Design review of an antibody Fv against holo-[acyl-carrier-protein] synthase

The starting design was an antibody Fv that sat across several helices and an exposed loop of holo-[acyl-carrier-protein] synthase from Alphaproteobacteria.

Target sequence: MIIGIGSDLIDIRRVEKTLDRFGERFTNRVFTEIERAKSDRRKMRAASYAKRFAAKEACSKALGSGISMGVAWKELGVVNLPSGKPTIELTGSARERLDSLTPQGLVARIDVTITDDYPLAQAFVVISAWPSDWPVNV

Starting design: VH: QVQLLESGAELARPGASVKLSCKASGYTSTNATFQWVRQRPGQGLEWIGAINTVGGGTRYSQKFKGKATLTADTSSSTASMQLSSLASEDSAVYYCAREQGTDDYWGQGTSVTVSS VL: DIQMTQSPSSLSASLGGKVTITCKANQDVGFEVAWYQHKPGKGPRLLIYYEPFLASGISSRFSGSGSGRDYSFSISNLEPEDAATYYCLQTYSKSPTFGGGTKLEIK

Folding the sequences together gives this model.
């Protein structure tokens, strides 16, 4: 069953502006160490940050959280599976919110797709609940 | 299309309480964050507080602690705000909004008039 | 609470022109400033969040920027529907606070 869905579309140039003005004050507040390490290595650094920011916003929409209640951005950590497929790891309050939304006896799964076509970055997130013994696509 | 259905205008005496409600409708998740703001006559917007429908977590402006009490009903996607110990300065238009990420959907406002 | 000092309190401008509104924070709020439009008889409308990011469906005629603890908001190529009151909001703290508002009239 679908717990939530979210999408986000952002302008990479606006992320460039934020990076230029706030630097590590932006990246340290919003992104995990893993996300910063990945993005800082990329030739298209701003695009990498923008895709991850869009994924975090899409995930926040899927959880139904708003900016007033402060699901911390670092609690929505974009990571890559060994296959290279992106997913989102939830920690802290974000994890607690997901657990409260997940029906008892089921497990939540987060699927995300991320793309960019300069100057736009886009993310799409689906959060679904499954029986724990249901096959997964690994 | 999300729509917010707000409760009707209130007229109250000093010292009374009123309860405002805000119900989201449309094809949306019942898990939502609601926020409340007010605007007194001739004044700007003031942030009051916010509540999650799932888990019932709340935040309040320091000014409105003890004045406003937020509650929510997850099954109906309805948020409520009780204003207690009303005084003339509580006469205002009260707005609710449903938040989802950085998207928001606002009501048209509910007038509260406190007359001595 | 964090105070957002917004200026000017009102202004008039001509169609097709440009206006700029400022908010000054009394402490560091980083990138976490939003801008709202409010028209009589309607609810507020989010235009810009986290300083430069446009809300969904908002025209690029609206922009945000700033320096230090000063945050600015601009509307270019003014249209009649831009007549409204505009507010900054800091969302850095757990208790967001609005600026005092700026009433924009279009001549």
């Amino acid at each position: 069953m679908i717990i939530g869905i979210g999408s986000d579309l952002i302008d990479i140039r606006r992320v460039e502006k934020t990076l230029d003005r706030f630097g590590e004050r932006f990246t340290n507040r919003v992104f995990t160490e893993i996300e910063r390490a990945k993005s800082d290595r990329r030739k298209m650094r701003a695009a990498s940050y923008a895709k991850r920011f869009a994924a975090k916003e899409a995930c926040s929409k899927a959880l139904g959280s708003g900016i007033s209640m402060g699901v911390a951005w670092k609690e929505l950590g974009v990571v890559n599976l060994p296959s290279g497929k992106p997913t989102i790891e939830l920690t802290g309050s974000a994890r607690e919110r997901l657990d409260s939304l997940t029906p008892q006896g089921l497990v939540a799964r987060i699927d995300v797709t991320i793309t960019d076509d300069y100057p736009l970055a886009q993310a799409f997130v689906v959060i679904s609940a499954w029986p724990s013994d249901w096959p997964v696509n690994v | 299309q999300v729509q917010l259905l707000e409760s009707g205008a209130e007229l109250a005496r000093p010292g009374a309480s009123v309860k405002l409600s805000c119900k989201a409708s449309g094809y949306t998740s019942t898990n939502a964050t609601f926020q409340w703001v007010r605007q007194r006559p001739g004044q700007g917007l003031e942030w009051i507080g916010a509540i999650n429908t799932v888990g019932g977590g709340t935040r309040y402006s320091q000014k409105f602690k003890g004045k406003a009490t937020l509650t929510a009903d997850t099954s109906s996607s309805t948020a409520s705000m009780q204003l207690s110990s009303l005084a003339s300065e509580d006469s205002a238009v009260y707005y609710c909004a449903r938040e989802q990420g950085t998207d928001d959907y606002w009501g048209q406002g509910t007038s509260v008039t406190v007359s001595s | 609470d964090i105070q957002m000092t917004q200026s000017p309190s009102s202004l008039s401008a001509s169609l097709g022109g440009k206006v700029t509104i400022t908010c000054k924070a009394n402490q560091d709020v980083g990138f976490e400033v939003a801008w709202y439009q409010h028209k009589p008889g309607k609810g507020p409308r989010l235009l810009i969040y986290y300083e430069p990011f446009l809300a969904s469906g908002i025209s690029s005629r609206f922009s945000g920027s700033g320096s230090g603890r000063d945050y600015s908001f601009s509307i270019s190529n003014l249209e009649p529907e831009d007549a409204a009151t505009y507010y900054c909001l800091q969302t850095y703290s757990k208790s967001p606070t609005f600026g005092g508002g700026t009433k924009l009239e279009i001549k």

Binder residues carry H: or L: for the heavy or light chain, target residues have no prefix, and numbering is sequential along each chain. The heavy chain gripped the Gly64 to Met69 loop and reached Lys61, Arg97 and Leu101. The light chain covered a helical face of aromatic residues and arginines, including Arg14, Phe22, Phe26 and Arg29. All structures and binding outcomes here were computed, with no experimental affinity measurements behind them. Each candidate was built on the baseline, the best design up to that point.

The first candidate combined H:p.Asn52Tyr and L:p.Pro52Val, which relative to the starting design were predicted to favor complex formation. In CDR-H2, the asparagine had touched Met69 and hydrogen-bonded to Arg97. The tyrosine lay against both, plus Gly64 and Ser65, and hydrogen-bonded to Ser65 and the Met69 backbone. In CDR-L2, valine kept proline's backbone bond to Arg14 but not its packing. The ring's broader coverage of the loop plausibly helped, although neither mutation was tested alone. Both entered the baseline.

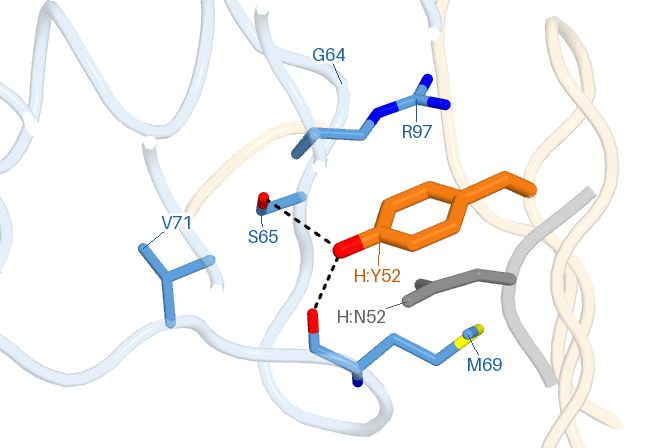
H:p.Asn52Tyr near Gly64, Ser65, Met69 and Arg97, with the old side chain gray, the new one orange and target residues blue. Here and below, any dashes link polar atoms that lie close in one sampled model; a bond that most other predictions lack is treated as absent in the text.

Modeling suggested that, upon H:p.Asn31Tyr and L:p.Tyr49Leu, the binder lost affinity. H:Asn31 in CDR-H1 had hydrogen-bonded to Arg97 and the backbone of Ala62 and Leu63, whereas tyrosine only rested on Ile3 and Leu101. The framework leucine kept contact with Ile67 but had no hydroxyl for Glu57, which H:Thr102 engaged instead. Trading hydrogen bonds for nonpolar contact may explain the loss, and the pair was dropped.

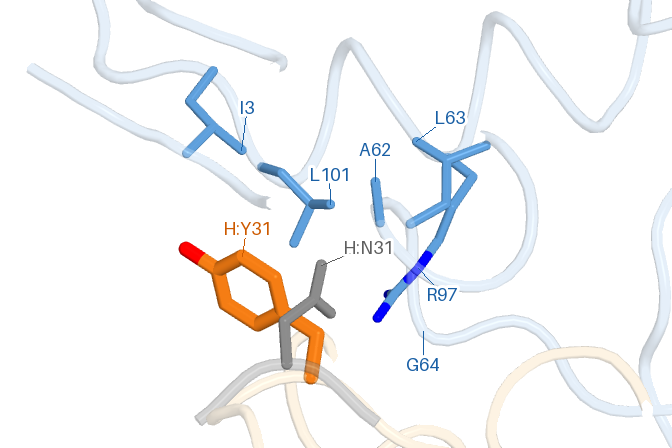
H:p.Asn31Tyr with Ile3, Ala62, Leu63, Arg97 and Leu101.

The predicted binding outcome for H:p.Asp103Gln, against the baseline, was a wash. The CDR-H3 aspartate had formed a salt bridge with Lys61, and the neutral glutamine found no lasting partner. The bridge apparently contributed little, as is common for charge pairs that compete with water. The baseline kept aspartate.

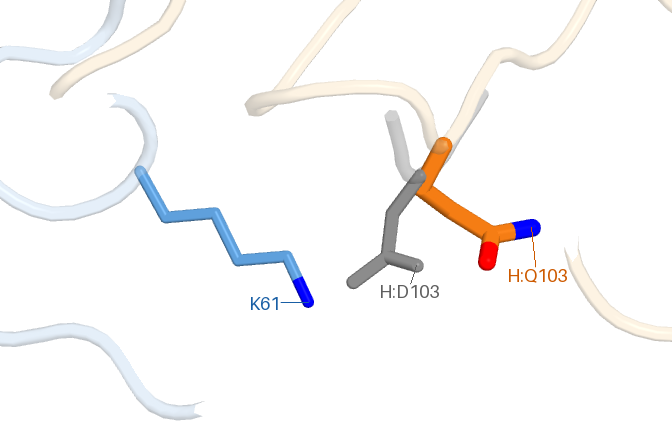
H:p.Asp103Gln with Lys61.

Relative to the baseline, L:p.Thr91Tyr seemed in the model to favor complex formation. Both residues at this CDR-L3 position leaned on Ile67, but an aromatic ring probably covers that hydrophobic side chain more fully. Elsewhere, H:Thr102 gained a hydrogen bond to Glu57 and L:Tyr50 reached Phe53. Made alone, this mutation could be credited with the gain, and it was carried forward.

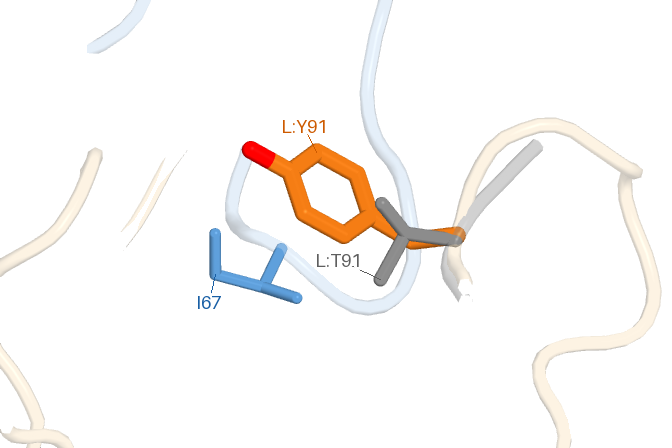
L:p.Thr91Tyr with Ile67.

With L:p.Asp28Arg and L:p.Tyr49Leu, modeling suggested that the binder retained its affinity. The CDR-L1 aspartate had only grazed Arg29, and arginine made no stable contact. Position 49 exchanged packing on Phe53 for packing on Trp73. Leucine was thus tolerated in this setting, hinting that H:p.Asn31Tyr had driven the earlier loss, though the baselines differed. Neither mutation was kept.

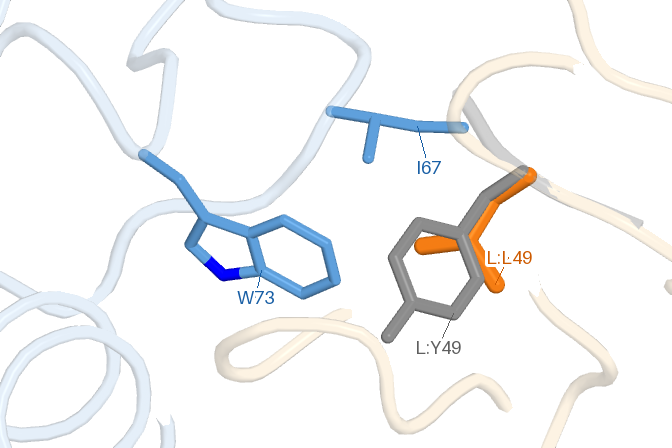
L:p.Tyr49Leu with Ile67 and Trp73, the old binder superimposed on the new pose.

For L:p.Glu51Leu with L:p.Pro96Leu, the computed outcome against the baseline was a gain in binding. The CDR-L2 glutamate, paired with Arg21 in the starting design, by now had no consistent partner, while leucine settled against Phe22. In CDR-L3, proline had just brushed Ser68, and leucine reached both Ile67 and Ser68. Filling these underused positions with nonpolar side chains likely outweighed lost hydrogen bonds to Glu57 and Arg25, though their separate shares were unknown. Both joined the baseline.

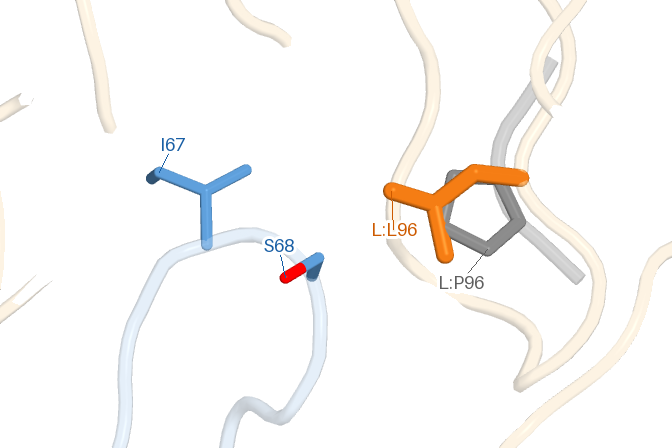
L:p.Pro96Leu with Ile67 and Ser68.

Together, H:p.Thr33Tyr and H:p.Val54Gln were predicted to strongly disfavor complex formation. H:Thr33 in CDR-H1 had hydrogen-bonded to Gly64 through both main chain and side chain. Tyrosine gave this up for contacts along Ser65 to Met69, while H:Asn31 lost its bond to Arg97 and H:Tyr52 left Gly64. Glutamine in CDR-H2 preserved valine's contacts with Arg97 and Leu101, so suspicion fell on the bulky ring disturbing a close fit. The baseline stood.

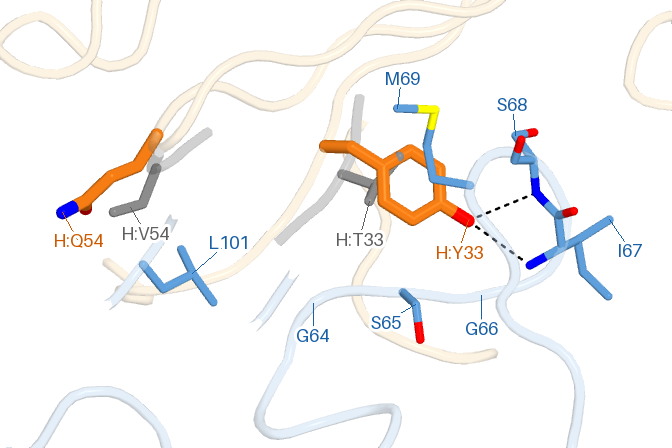
H:p.Thr33Tyr and H:p.Val54Gln with the Gly64 to Met69 loop and Leu101.

After H:p.Arg59Tyr and L:p.Tyr91Asp, the modeled binder lost affinity. The CDR-H2 arginine had hydrogen-bonded to the backbone of Ser68 and Gly70, whereas tyrosine retained only the packing on Met69. Aspartate at light position 91 abandoned Ile67, a poor neighbor for a charge, and the pose shifted. Either change could have been responsible, and both were discarded.

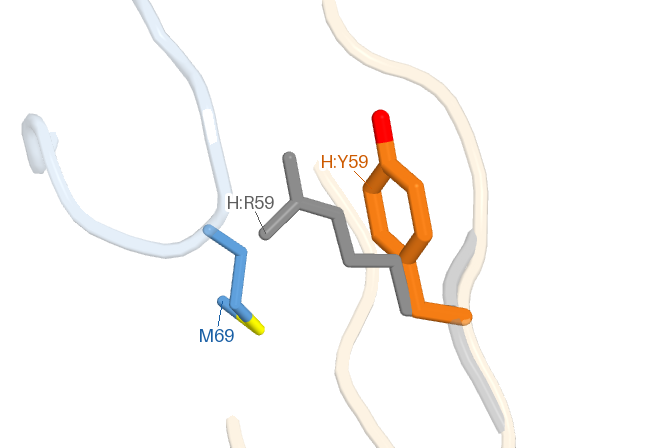
H:p.Arg59Tyr with Met69, the old binder superimposed on the new pose.

Compared with the baseline, L:p.Tyr92Trp came out even in predicted binding. The CDR-L3 tyrosine had rested against Arg29, and the larger tryptophan held no persistent contact. That packing seemed dispensable, but the swap offered nothing and was not adopted.

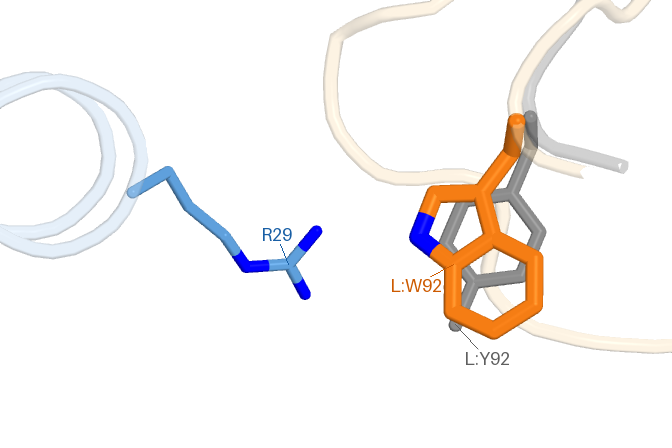
L:p.Tyr92Trp with Arg29.

The combination of H:p.Thr33Lys and H:p.Ile51Lys was expected to disfavor complex formation by a wide margin. Lysine at 33 hydrogen-bonded to Ser68 but, like tyrosine before it, forfeited the bonds to Gly64. H:Gln35, H:Trp47 and H:Ala50 all lost touch with Ser68. H:Ile51 in CDR-H2 had hardly met Met69, and its replacement found no partner, though a charge there could disturb the antibody's own packing. The result again suggested that position 33 suits a small residue, without isolating it. Neither lysine was retained.

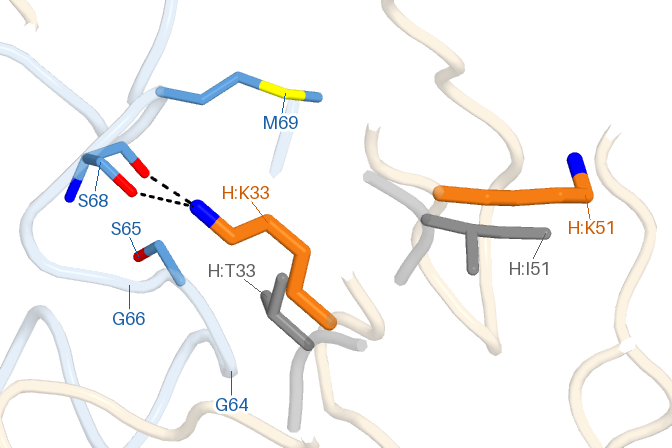
H:p.Thr33Lys and H:p.Ile51Lys with Gly64, Ser65, Gly66, Ser68 and Met69.

Modeling indicated that H:p.Glu99Asp with L:p.Tyr91Ser cost the binder affinity. The shorter CDR-H3 acid reproduced glutamate's packing on Gly66 and Ile67 and its hydrogen bonds to Ile67 and Ser68. Serine, however, scarcely reached Ile67. Removal of the tyrosine ring was the likelier cause, consistent with the other residues tried at 91. The baseline was unchanged.

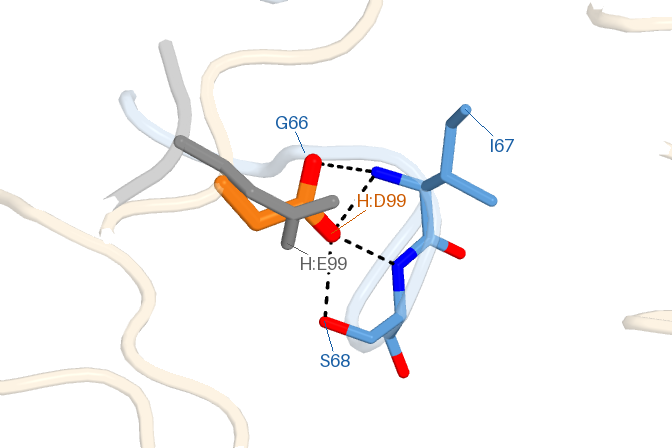
H:p.Glu99Asp with Gly66, Ile67 and Ser68.

The predicted result of H:p.Ala32Gly and L:p.Leu54Tyr was no real change in binding from the baseline. Glycine in CDR-H1 skimmed Gly64 as alanine had, and tyrosine in CDR-L2 lay on Arg14 as leucine had. With no new partner at either position, the tie was unsurprising, and the pair was set aside.

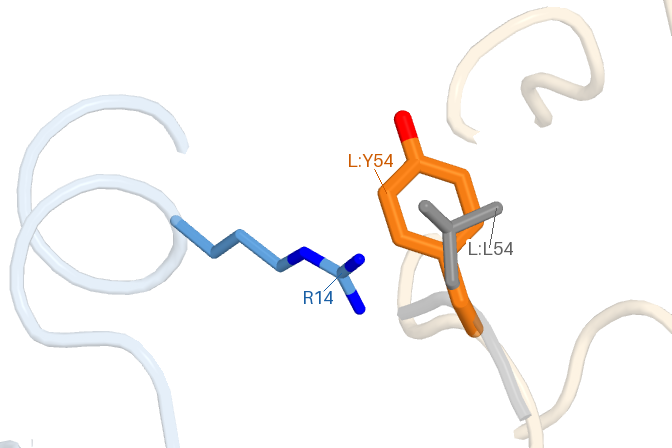
L:p.Leu54Tyr with Arg14.

Relative to the baseline, H:p.Tyr52Glu and L:p.Asp28Tyr appeared in the model to sharply disfavor complex formation. No reliable pose emerged, so new contacts could not be read. H:Tyr52 had covered Gly64, Met69 and Arg97, whereas L:Asp28 had only skirted Arg25. Replacing that central ring with a charge was the more plausible cause, but this remained an inference. Both mutations were dropped.

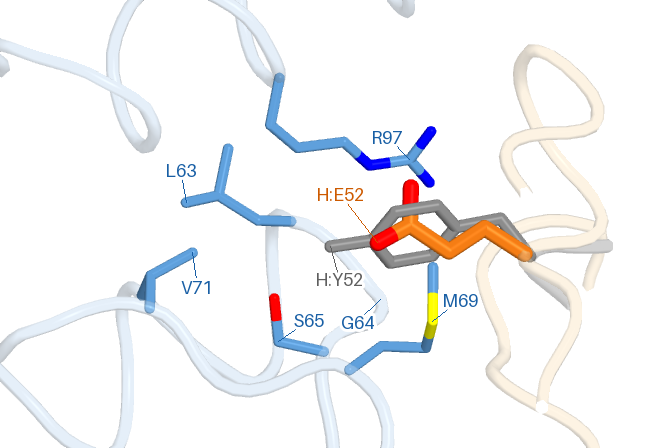
H:p.Tyr52Glu with Gly64, Ser65, Met69 and Arg97, the variant superimposed on the earlier design's pose.

Upon H:p.Glu99Lys and H:p.Thr102Asp, both in CDR-H3, the binder was computed to retain its affinity. Lysine lost all of glutamate's contacts with Gly66, Ile67 and Ser68. Aspartate, replacing a threonine that had only fleetingly met Ile67, formed a salt bridge with Lys61 but sat near the like charges of Asp8 and Glu57. The contacts did not readily explain why so much loss was tolerated. Neither mutation was carried forward.

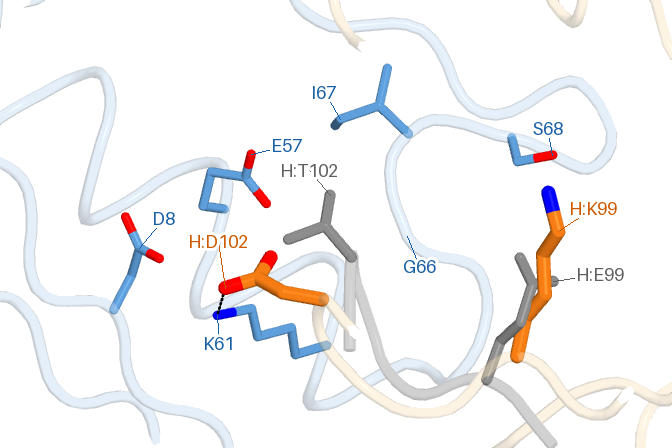
H:p.Glu99Lys and H:p.Thr102Asp with Asp8, Glu57, Lys61, Gly66, Ile67 and Ser68.

The best design overall carried H:p.Asn52Tyr, L:p.Glu51Leu, L:p.Pro52Val, L:p.Thr91Tyr and L:p.Pro96Leu. It was predicted to bind far better than the starting design, with a confidently modeled interface.

Final design: VH: QVQLLESGAELARPGASVKLSCKASGYTSTNATFQWVRQRPGQGLEWIGAIYTVGGGTRYSQKFKGKATLTADTSSSTASMQLSSLASEDSAVYYCAREQGTDDYWGQGTSVTVSS VL: DIQMTQSPSSLSASLGGKVTITCKANQDVGFEVAWYQHKPGKGPRLLIYYLVFLASGISSRFSGSGSGRDYSFSISNLEPEDAATYYCLQYYSKSLTFGGGTKLEIK

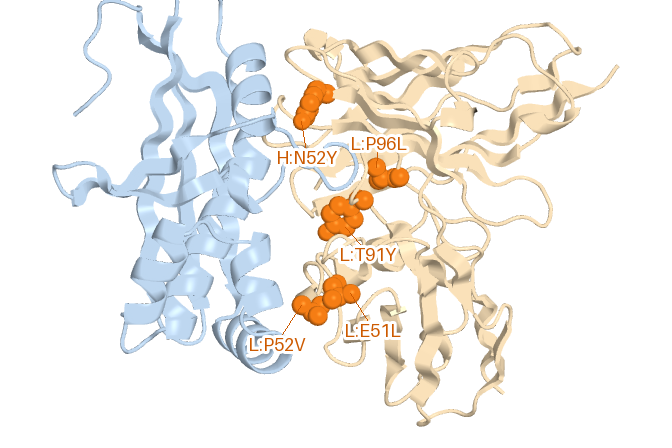
The whole final complex, with the target pale blue, the binder pale orange and side chains that differ from the start as orange spheres.

The predictions favored a close grip on the target's Gly64 to Gly70 loop. That meant a small threonine at H:33 beside Gly64, tyrosine at H:52 over Met69 and Arg97, and hydrogen-bonding side chains toward the target backbone at H:31 and H:59. Ile67 was best served by tyrosine at L:91, the only gain traced to a single mutation, with leucine at L:96 alongside. On the helical face, the favored design placed leucine at L:51 and valine at L:52 against Phe22, with L:Phe31 and L:Phe53 covering the neighboring aromatic residues. The salt bridge from H:103 to Lys61 and the packing of L:92 on Arg29 appeared optional, and H:99 tolerated a charge reversal when paired with aspartate at H:102. The changes to avoid, all inferred from paired mutations, were bulky or long side chains at H:33, an acid at H:52, small polar residues at L:91, and aromatic rings replacing the backbone-binding side chains at H:31 and H:59.